# Side-chain substitutions in a minibinder against a SnoaL-like protein

A proline in a loop near the N terminus marks one end of the binding site on the target, a SnoaL-like domain-containing protein from Pseudomonadota. From its nonpolar ring, the site runs across a helical surface to a set of strands.

Target sequence: MSTDTNAEKKLSKAETASPTSPLGVLQSILSNPTDLEFVKQFTTDDFIYVSLNYEHPELKRIMPWAGTNEGTEGLVQTFIDVGRYWTTDNFEIQDSFENKNGAAIFGTFTYTSSVLGKTVTSPFSVLARGENGKLSYVQFMEDTFATVRSFRDGGEYFIKANPDGSEIAV

Starting binder sequence: SSESEEANLEEIRLNGLFLAGYIRFHAILLGFQIKKSGDPEEARRLVEEFRREMGKEIDAFVARAKELL

Backbone model:
Amino acid sequence: MSTDTNAEKKLSKAETASPTSPLGVLQSILSNPTDLEFVKQFTTDDFIYVSLNYEHPELKRIMPWAGTNEGTEGLVQTFIDVGRYWTTDNFEIQDSFENKNGAAIFGTFTYTSSVLGKTVTSPFSVLARGENGKLSYVQFMEDTFATVRSFRDGGEYFIKANPDGSEIAV
Amino acid sequence: SSESEEANLEEIRLNGLFLAGYIRFHAILLGFQIKKSGDPEEARRLVEEFRREMGKEIDAFVARAKELL
Repeated sequence: MSTDTNAEKKLSKAETASPTSPLGVLQSILSNPTDLEFVKQFTTDDFIYVSLNYEHPELKRIMPWAGTNEGTEGLVQTFIDVGRYWTTDNFEIQDSFENKNGAAIFGTFTYTSSVLGKTVTSPFSVLARGENGKLSYVQFMEDTFATVRSFRDGGEYFIKANPDGSEIAV
Repeated sequence: SSESEEANLEEIRLNGLFLAGYIRFHAILLGFQIKKSGDPEEARRLVEEFRREMGKEIDAFVARAKELL
């Protein structure tokens, strides 16, 4: 296999993205992610949405949408739930990349929790896979230590941080 | 044929839906950028860039629609 073949599959900078490319489709979904009929136009029948870790029962107790969500309905319900838990104060894209079969977005957001009014800023990333104007997979990642902090009103995590035996309470 | 015309019209409709989502996303980003900047001169630059970049996509949509009609 030549290095030219690998270079052809390398992600490229988003400045040339179009509405029909994987990145363009992802951006469209993210612009209106709570509208099921709209989002269905751009997802496959076997679509999978992963919010954060693939399975994390402890996180799911805090953020009920965490995990693997099957179908377009899973994505839509996730964003409905996210909007109940936070308001978005800022959303900013830093870098985007794509090839013919997928896309990635990297940025930051600032959220304020609905109940406690606590504001946090987190980096985020989104991985998308798909082709021919439809996505079959999206995963949205963030710094959950930051976002979960917006739901805390006390308590400590007790951490045995490293091999030197140090212990931390945060 | 009427089946070919029907398929072409459906493509135009879907392309329009896709374009709408794309423009909406970038308008949302523009709004946050302007809010964060707070600077009228930067806002003018951002709005002009938005017009230019979205204009390219609108032109591409129209060109494809002309090919199909």

The binder has 69 residues and meets the target mainly through its first helix. Every structure and outcome here comes from computation, and none from experiment. Each design is made from the running best and compared with it, beginning with the starting binder.

## Y22S and F32N

Binder Tyr22 lies against target Ser18, Pro19 and Gly24, hydrogen bonds to the backbone of Ala17, and shares a backbone hydrogen bond with Ser28. Further along the first helix, binder Phe32 covers the target strand from Thr88 to Phe91.

For Y22S with F32N, predicted binding to the target is lower. The binder shifts position: its Ser22 only grazes target Ser31, while its Asn32 meets target Thr87 and hydrogen bonds to the backbone of Thr88. Losing two rings probably costs buried surface, though their separate effects are unknown.

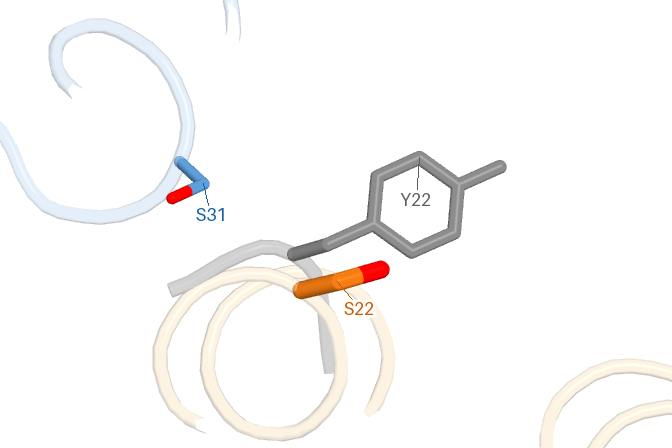
Y22S near target Ser31, with the old binder laid onto the new pose, the old side chain gray, the new one orange and the target blue. Dashes in these pictures mark polar contacts in a single prediction; the description keeps to bonds found in a majority of the models.

## L19P and L29N

In the binder's first helix, Leu19 just brushes target Pro19, whereas Leu29 rests on the target's strand residues Phe91 and Ile93.

If L19P and L29N are introduced, binding is predicted to weaken greatly. The binder has no reliable placement. Proline may disrupt the helix, and asparagine is a poor partner for a hydrophobic patch, so either could be responsible.

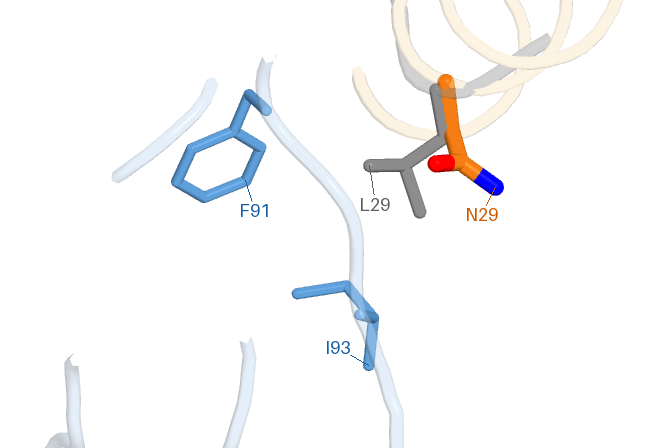
L29N beside target Phe91 and Ile93, with the variant laid onto the earlier pose.

## F25Q

Binder Phe25 reaches from the first helix to both the target's helix, at Gln27, Leu30 and Ser31, and its strand, at Phe91 and Ile93.

For the F25Q variant, modelled binding deteriorates sharply. No dependable arrangement of the complex emerges. Glutamine has a similar reach, but its polar amide probably cannot replace a flat hydrophobic ring among these largely nonpolar neighbours.

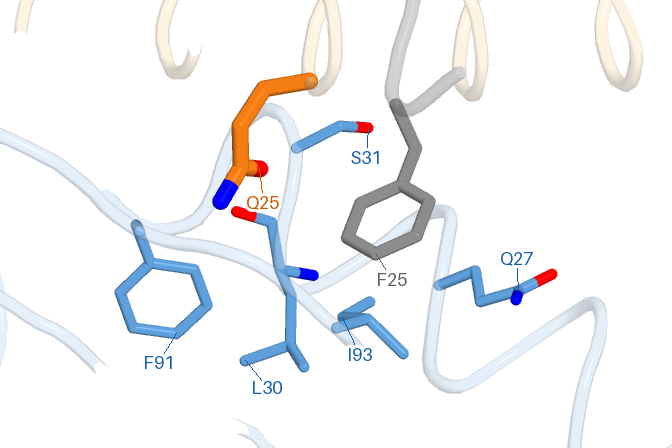
F25Q among target Gln27, Leu30, Ser31, Phe91 and Ile93.

## F25E and E57I

This design replaces binder Phe25, in its pocket between helix and strand, and binder Glu57, which touches target Pro19 from the second helix.

For F25E with E57I, computed binding is far lower. The new contacts cannot be assigned with confidence. Burying a carboxylate beside target Leu30 and Phe91 is a likely cost, although E57I may contribute too.

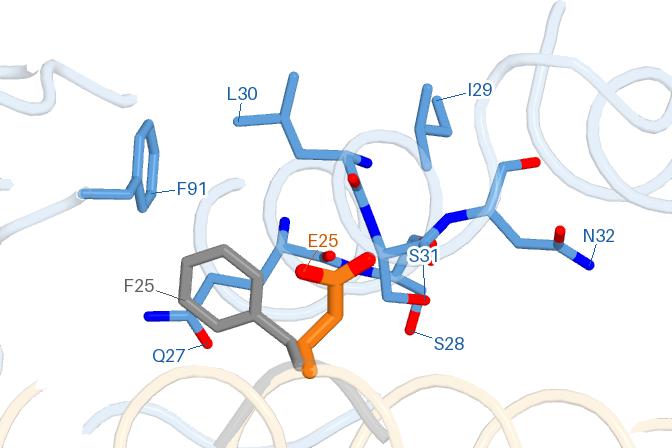
F25E overlaid on the earlier pose, with target Gln27 through Asn32 and Phe91.

## F18T

Binder Phe18, in the first helix, contacts target Pro19, Thr20 and Phe42 and has a backbone hydrogen bond with Ser28.

If F18T is introduced, binding is expected to stay about the same, and the starting binder remains the running best. Thr18 keeps all those partners, though binder Leu17 loses target Phe38 and Phe42, and binder Tyr22 loses target Ser18. A ring appears unnecessary at position 18.

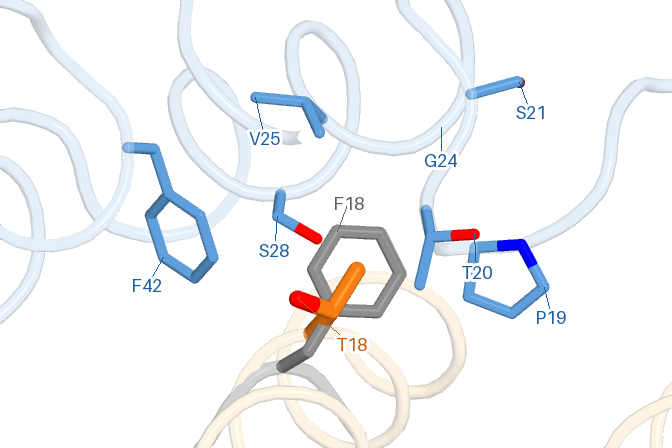
F18T with nearby target residues, including Pro19, Thr20, Ser28 and Phe42.

## F32L

Binder Phe32 lies along target Thr88, Asp89, Asn90 and Phe91. Leucine is also hydrophobic, with a branched shape.

For the F32L variant, binding probably deteriorates, according to the prediction. The binder's position becomes uncertain. Hydrophobicity alone seems insufficient here, perhaps because a broad ring covers more of the extended strand.

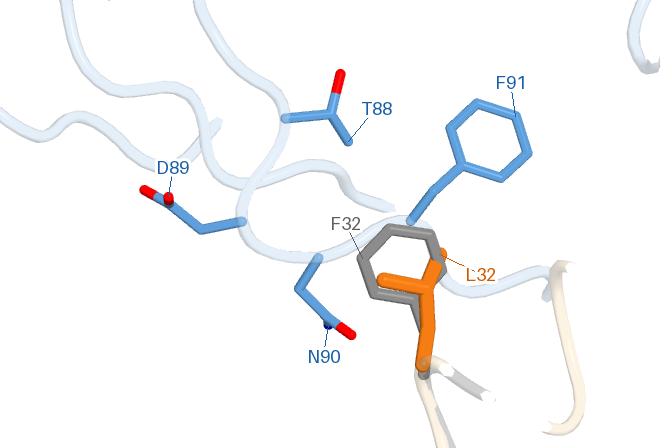
F32L against target Thr88, Asp89, Asn90 and Phe91.

## G21T

Binder Gly21 sits on the target-facing side of the first helix and forms a backbone hydrogen bond with target Ser31.

For G21T, predicted binding is much lower. The binder finds no clear resting place. Glycine probably lets the binder and target helices approach so closely that threonine's branched side chain has no room.

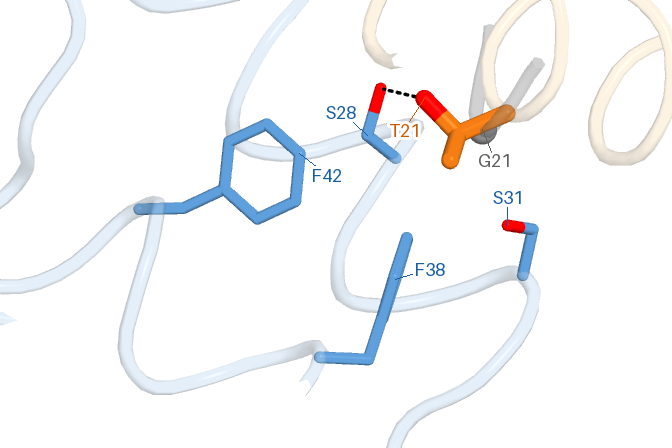
G21T near target Ser28, Ser31, Phe38 and Phe42.

## G21E

Here binder Gly21, with its backbone bond to target Ser31, becomes a long, flexible, negatively charged residue.

If G21E is introduced, binding is predicted to weaken severely. Again there is no trustworthy pose. That two such different side chains fare alike suggests a shortage of space, with charge burial a possible extra cost.

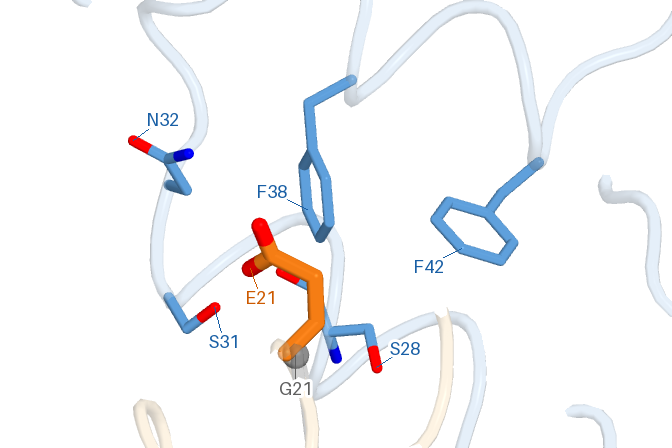
G21E placed on the earlier pose, near target Ser28, Ser31, Asn32, Phe38 and Phe42.

## F18N and F25A

Two binder rings are replaced: Phe18, next to target Pro19, Thr20 and Phe42, and Phe25, next to target Leu30, Phe91 and Ile93.

For the variant with F18N and F25A, computed binding deteriorates greatly. Its contacts are unresolved. Since position 18 tolerates threonine, the likelier cause is alanine leaving the pocket at position 25 unfilled, but the pair does not isolate it.

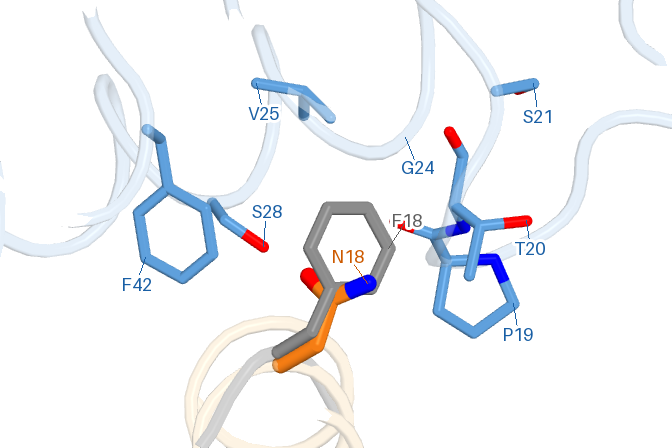
F18N superposed on the earlier pose, with target residues including Pro19, Thr20 and Phe42.

## F25S

A small hydroxyl-bearing side chain takes the place of binder Phe25, whose target neighbours include polar Gln27 and Ser31.

For F25S, modelled binding is far lower. The complex has no well-defined geometry. Serine is probably too short to reach target Phe91 and Ile93, and any hydrogen bond it might make apparently fails to compensate.

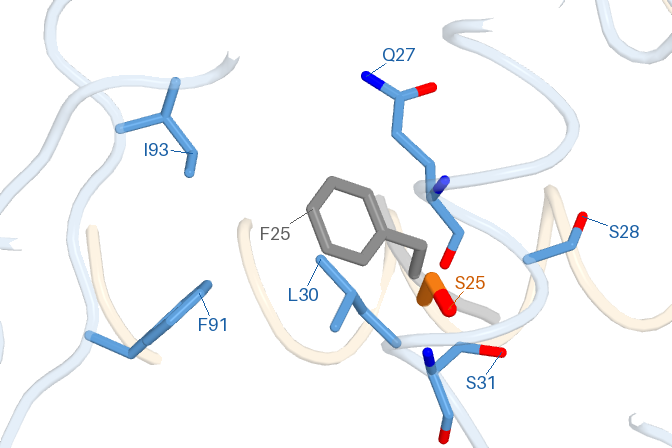
F25S laid onto the earlier pose, among target Gln27, Ser28, Leu30, Ser31, Phe91 and Ile93.

## F25D and F32Y

Binder Phe25 and Phe32 both touch target Phe91. The first becomes a short acidic residue, and the second gains a hydroxyl.

If F25D and F32Y are introduced, binding is expected to weaken sharply. The binder cannot be placed reliably. Aspartate in a hydrophobic pocket could explain this alone, so the design says little about tyrosine at position 32.

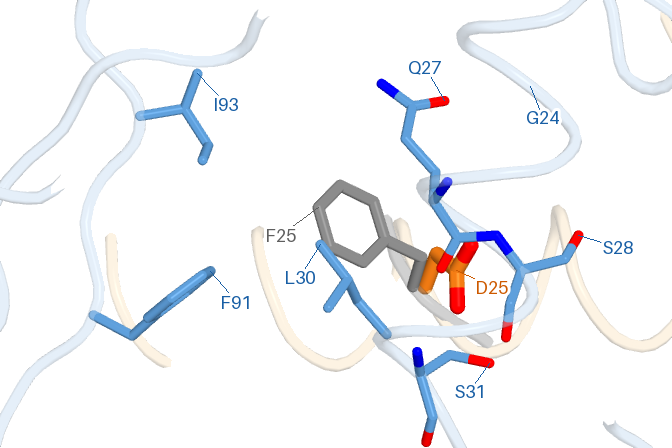
F25D overlaid on the earlier pose, with target residues including Leu30, Phe91 and Ile93.

## L19A

Binder Leu19 makes only glancing contact with target Pro19.

For the L19A variant, predicted binding probably persists unchanged, and the substitution is not kept. Ala19 touches the same proline just as lightly. Leucine's bulk seems to add little here, and alanine, unlike proline, suits a helix.

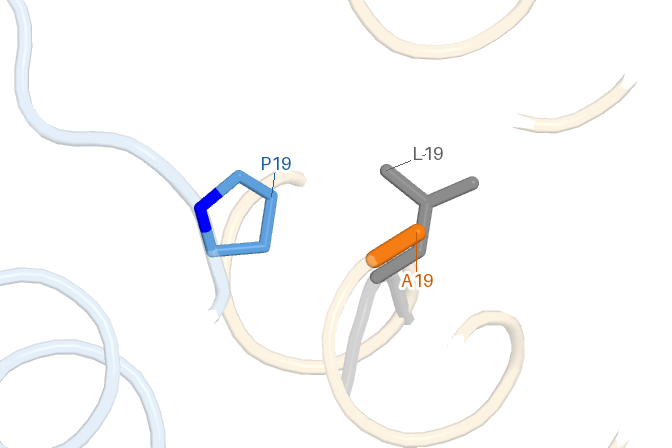
L19A beside target Pro19.

## L17T

Binder Leu17, in the first helix, leans on the target's helical residues Phe38, Gln41 and Phe42.

For L17T, computed binding is about steady, so the running best is unchanged. Thr17 only skims the same residues. Looser contact at little apparent cost suggests that this position plays a supporting role.

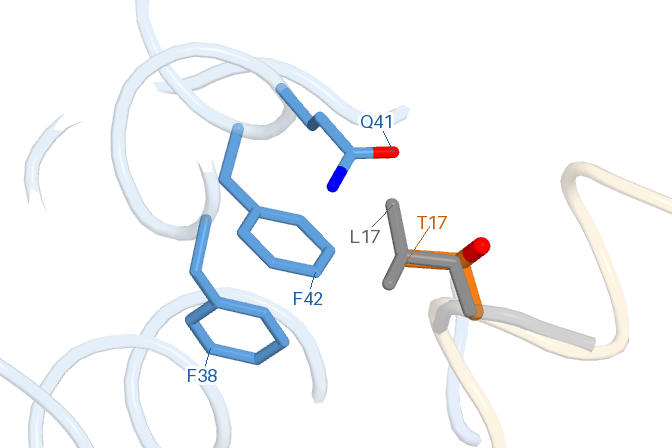
L17T facing target Phe38, Gln41 and Phe42.

## F25K

Lysine, a hydrocarbon chain tipped with a positive charge, replaces binder Phe25 beside target Leu30, Phe91 and Ile93.

If F25K is introduced, binding is predicted to weaken greatly. No convincing placement results. Like the other replacements at this position, lysine probably cannot fill the pocket as the ring does, and its charge would be costly to bury.

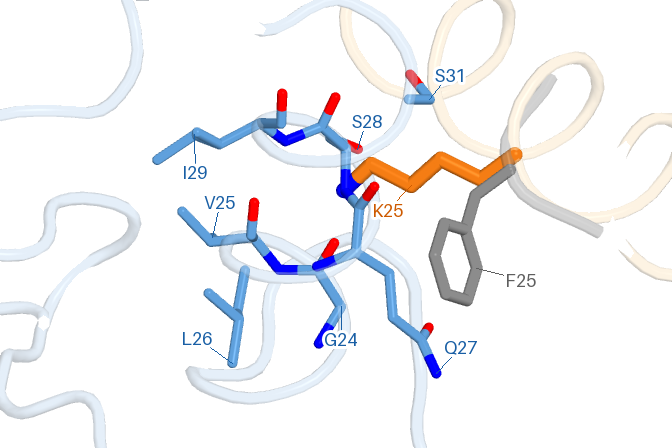
F25K placed on the earlier pose, with target Gly24 through Ile29 and Ser31.

## Y22I

Binder Tyr22 spans target Ser18, Pro19 and Gly24, with a hydrogen bond to the Ala17 backbone and a backbone bond with Ser28.

For the Y22I variant, modelled binding probably improves, and this design becomes the running best. Ile22 keeps only the contact with target Gly24, and binder Glu57 loses target Pro19. These losses do not explain the gain. A compact hydrophobic side chain may sit more easily here than tyrosine while offering nonpolar surface that serine lacks.

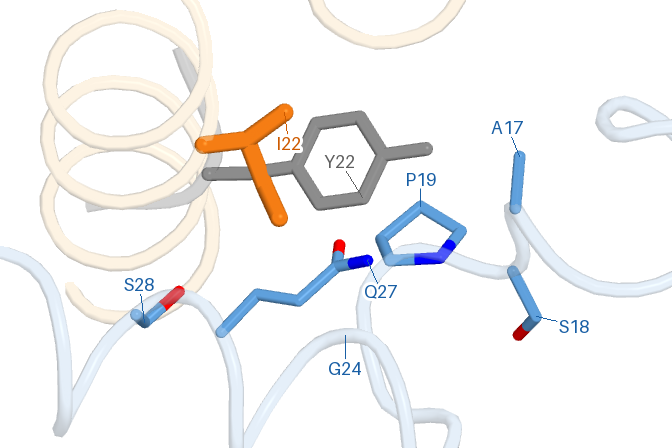
Y22I with target Ala17, Ser18, Pro19, Gly24, Gln27 and Ser28.

## F18A

With Y22I carried forward, binder Phe18 contacts target Pro19, Gly24, Val25 and Phe42.

For F18A, predicted binding is far higher, and the substitution joins Y22I in the running best. Ala18 nestles against target Pro19, Thr20 and Phe42, with a backbone hydrogen bond to Ser28. Binder Asn15 gains hydrogen bonds to target Ser18 and Thr20, and binder Ile22 now reaches target Pro19.

Removing the ring probably lets the helix settle against the target's loop. Threonine gives no such gain, but it is larger than alanine and is tried alongside Tyr22, so either size or context could explain the difference.

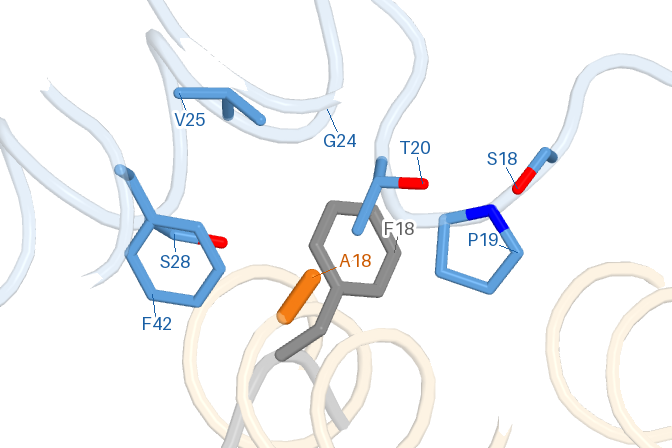
F18A among target Ser18, Pro19, Thr20, Gly24, Val25, Ser28 and Phe42.

## N15L and E57H

In the running best, binder Asn15 in the first helix hydrogen bonds to target Ser18 and Thr20 and touches Pro19. Binder Glu57, in the second helix, has no consistent target contact.

If N15L and E57H are introduced, binding is expected to improve, and both are kept. Leu15 gives up the hydrogen bonds and lies against target Pro19 and Thr20, while His57 meets target Thr16. Binder Leu17 gains target Phe38, and binder Phe61 loses target Pro19. Better packing around the loop may outweigh the lost bonds, but neither substitution can be credited alone.

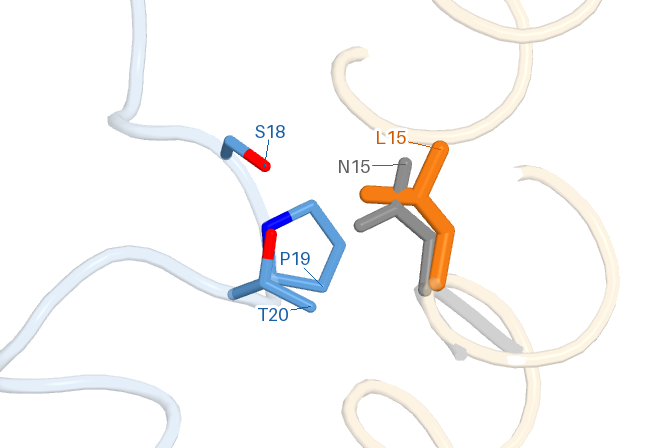
N15L beside target Ser18, Pro19 and Thr20.

## N15L, F18A, Y22I and E57H together

The best design overall carries these four substitutions, and its predicted binding is far better than the starting binder's. Its interface is modelled with confidence.

Final binder sequence: SSESEEANLEEIRLLGLALAGIIRFHAILLGFQIKKSGDPEEARRLVEEFRREMGKHIDAFVARAKELL

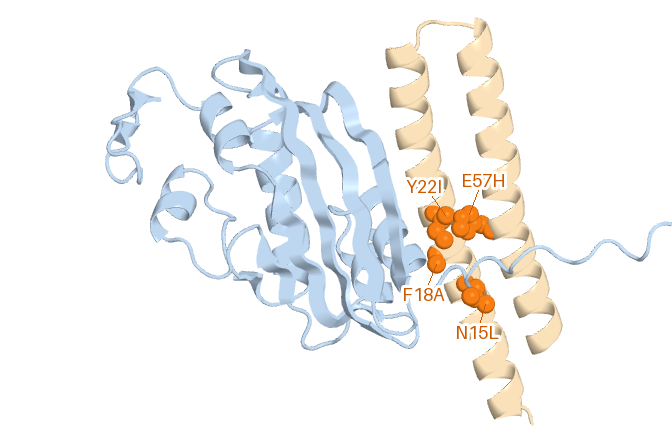
The whole final complex, with the target pale blue, the binder pale orange and the side chains changed by N15L, F18A, Y22I and E57H as orange spheres.

## What this target wants from a binder

The predictions favor a helix with glycine at binder position 21, close to target Ser31, and phenylalanine at 25, among target Leu30, Phe91 and Ile93. They also prefer phenylalanine to leucine at binder position 32, along the target strand. Binder Leu29 shares the hydrophobic patch with Phe25, although it is never changed alone.

Near the target's Pro19 loop, they favor aliphatic side chains over large rings: isoleucine at binder position 22 and, alongside it, alanine at 18. Leucine at 15 and histidine at 57 help as a pair, while positions 17 and 19 tolerate threonine and alanine respectively. Binder Arg13, Arg24 and His26 hydrogen bond to target Gln41, the Ser31 backbone and Gln27 respectively, and binder Lys36 forms a salt bridge with target Glu92, but the value of these polar contacts is untested.

The predictions argue against added bulk at binder position 21 and against small, polar or charged residues at 25. Proline within the first helix is probably best avoided too, though the evidence comes only from a paired substitution.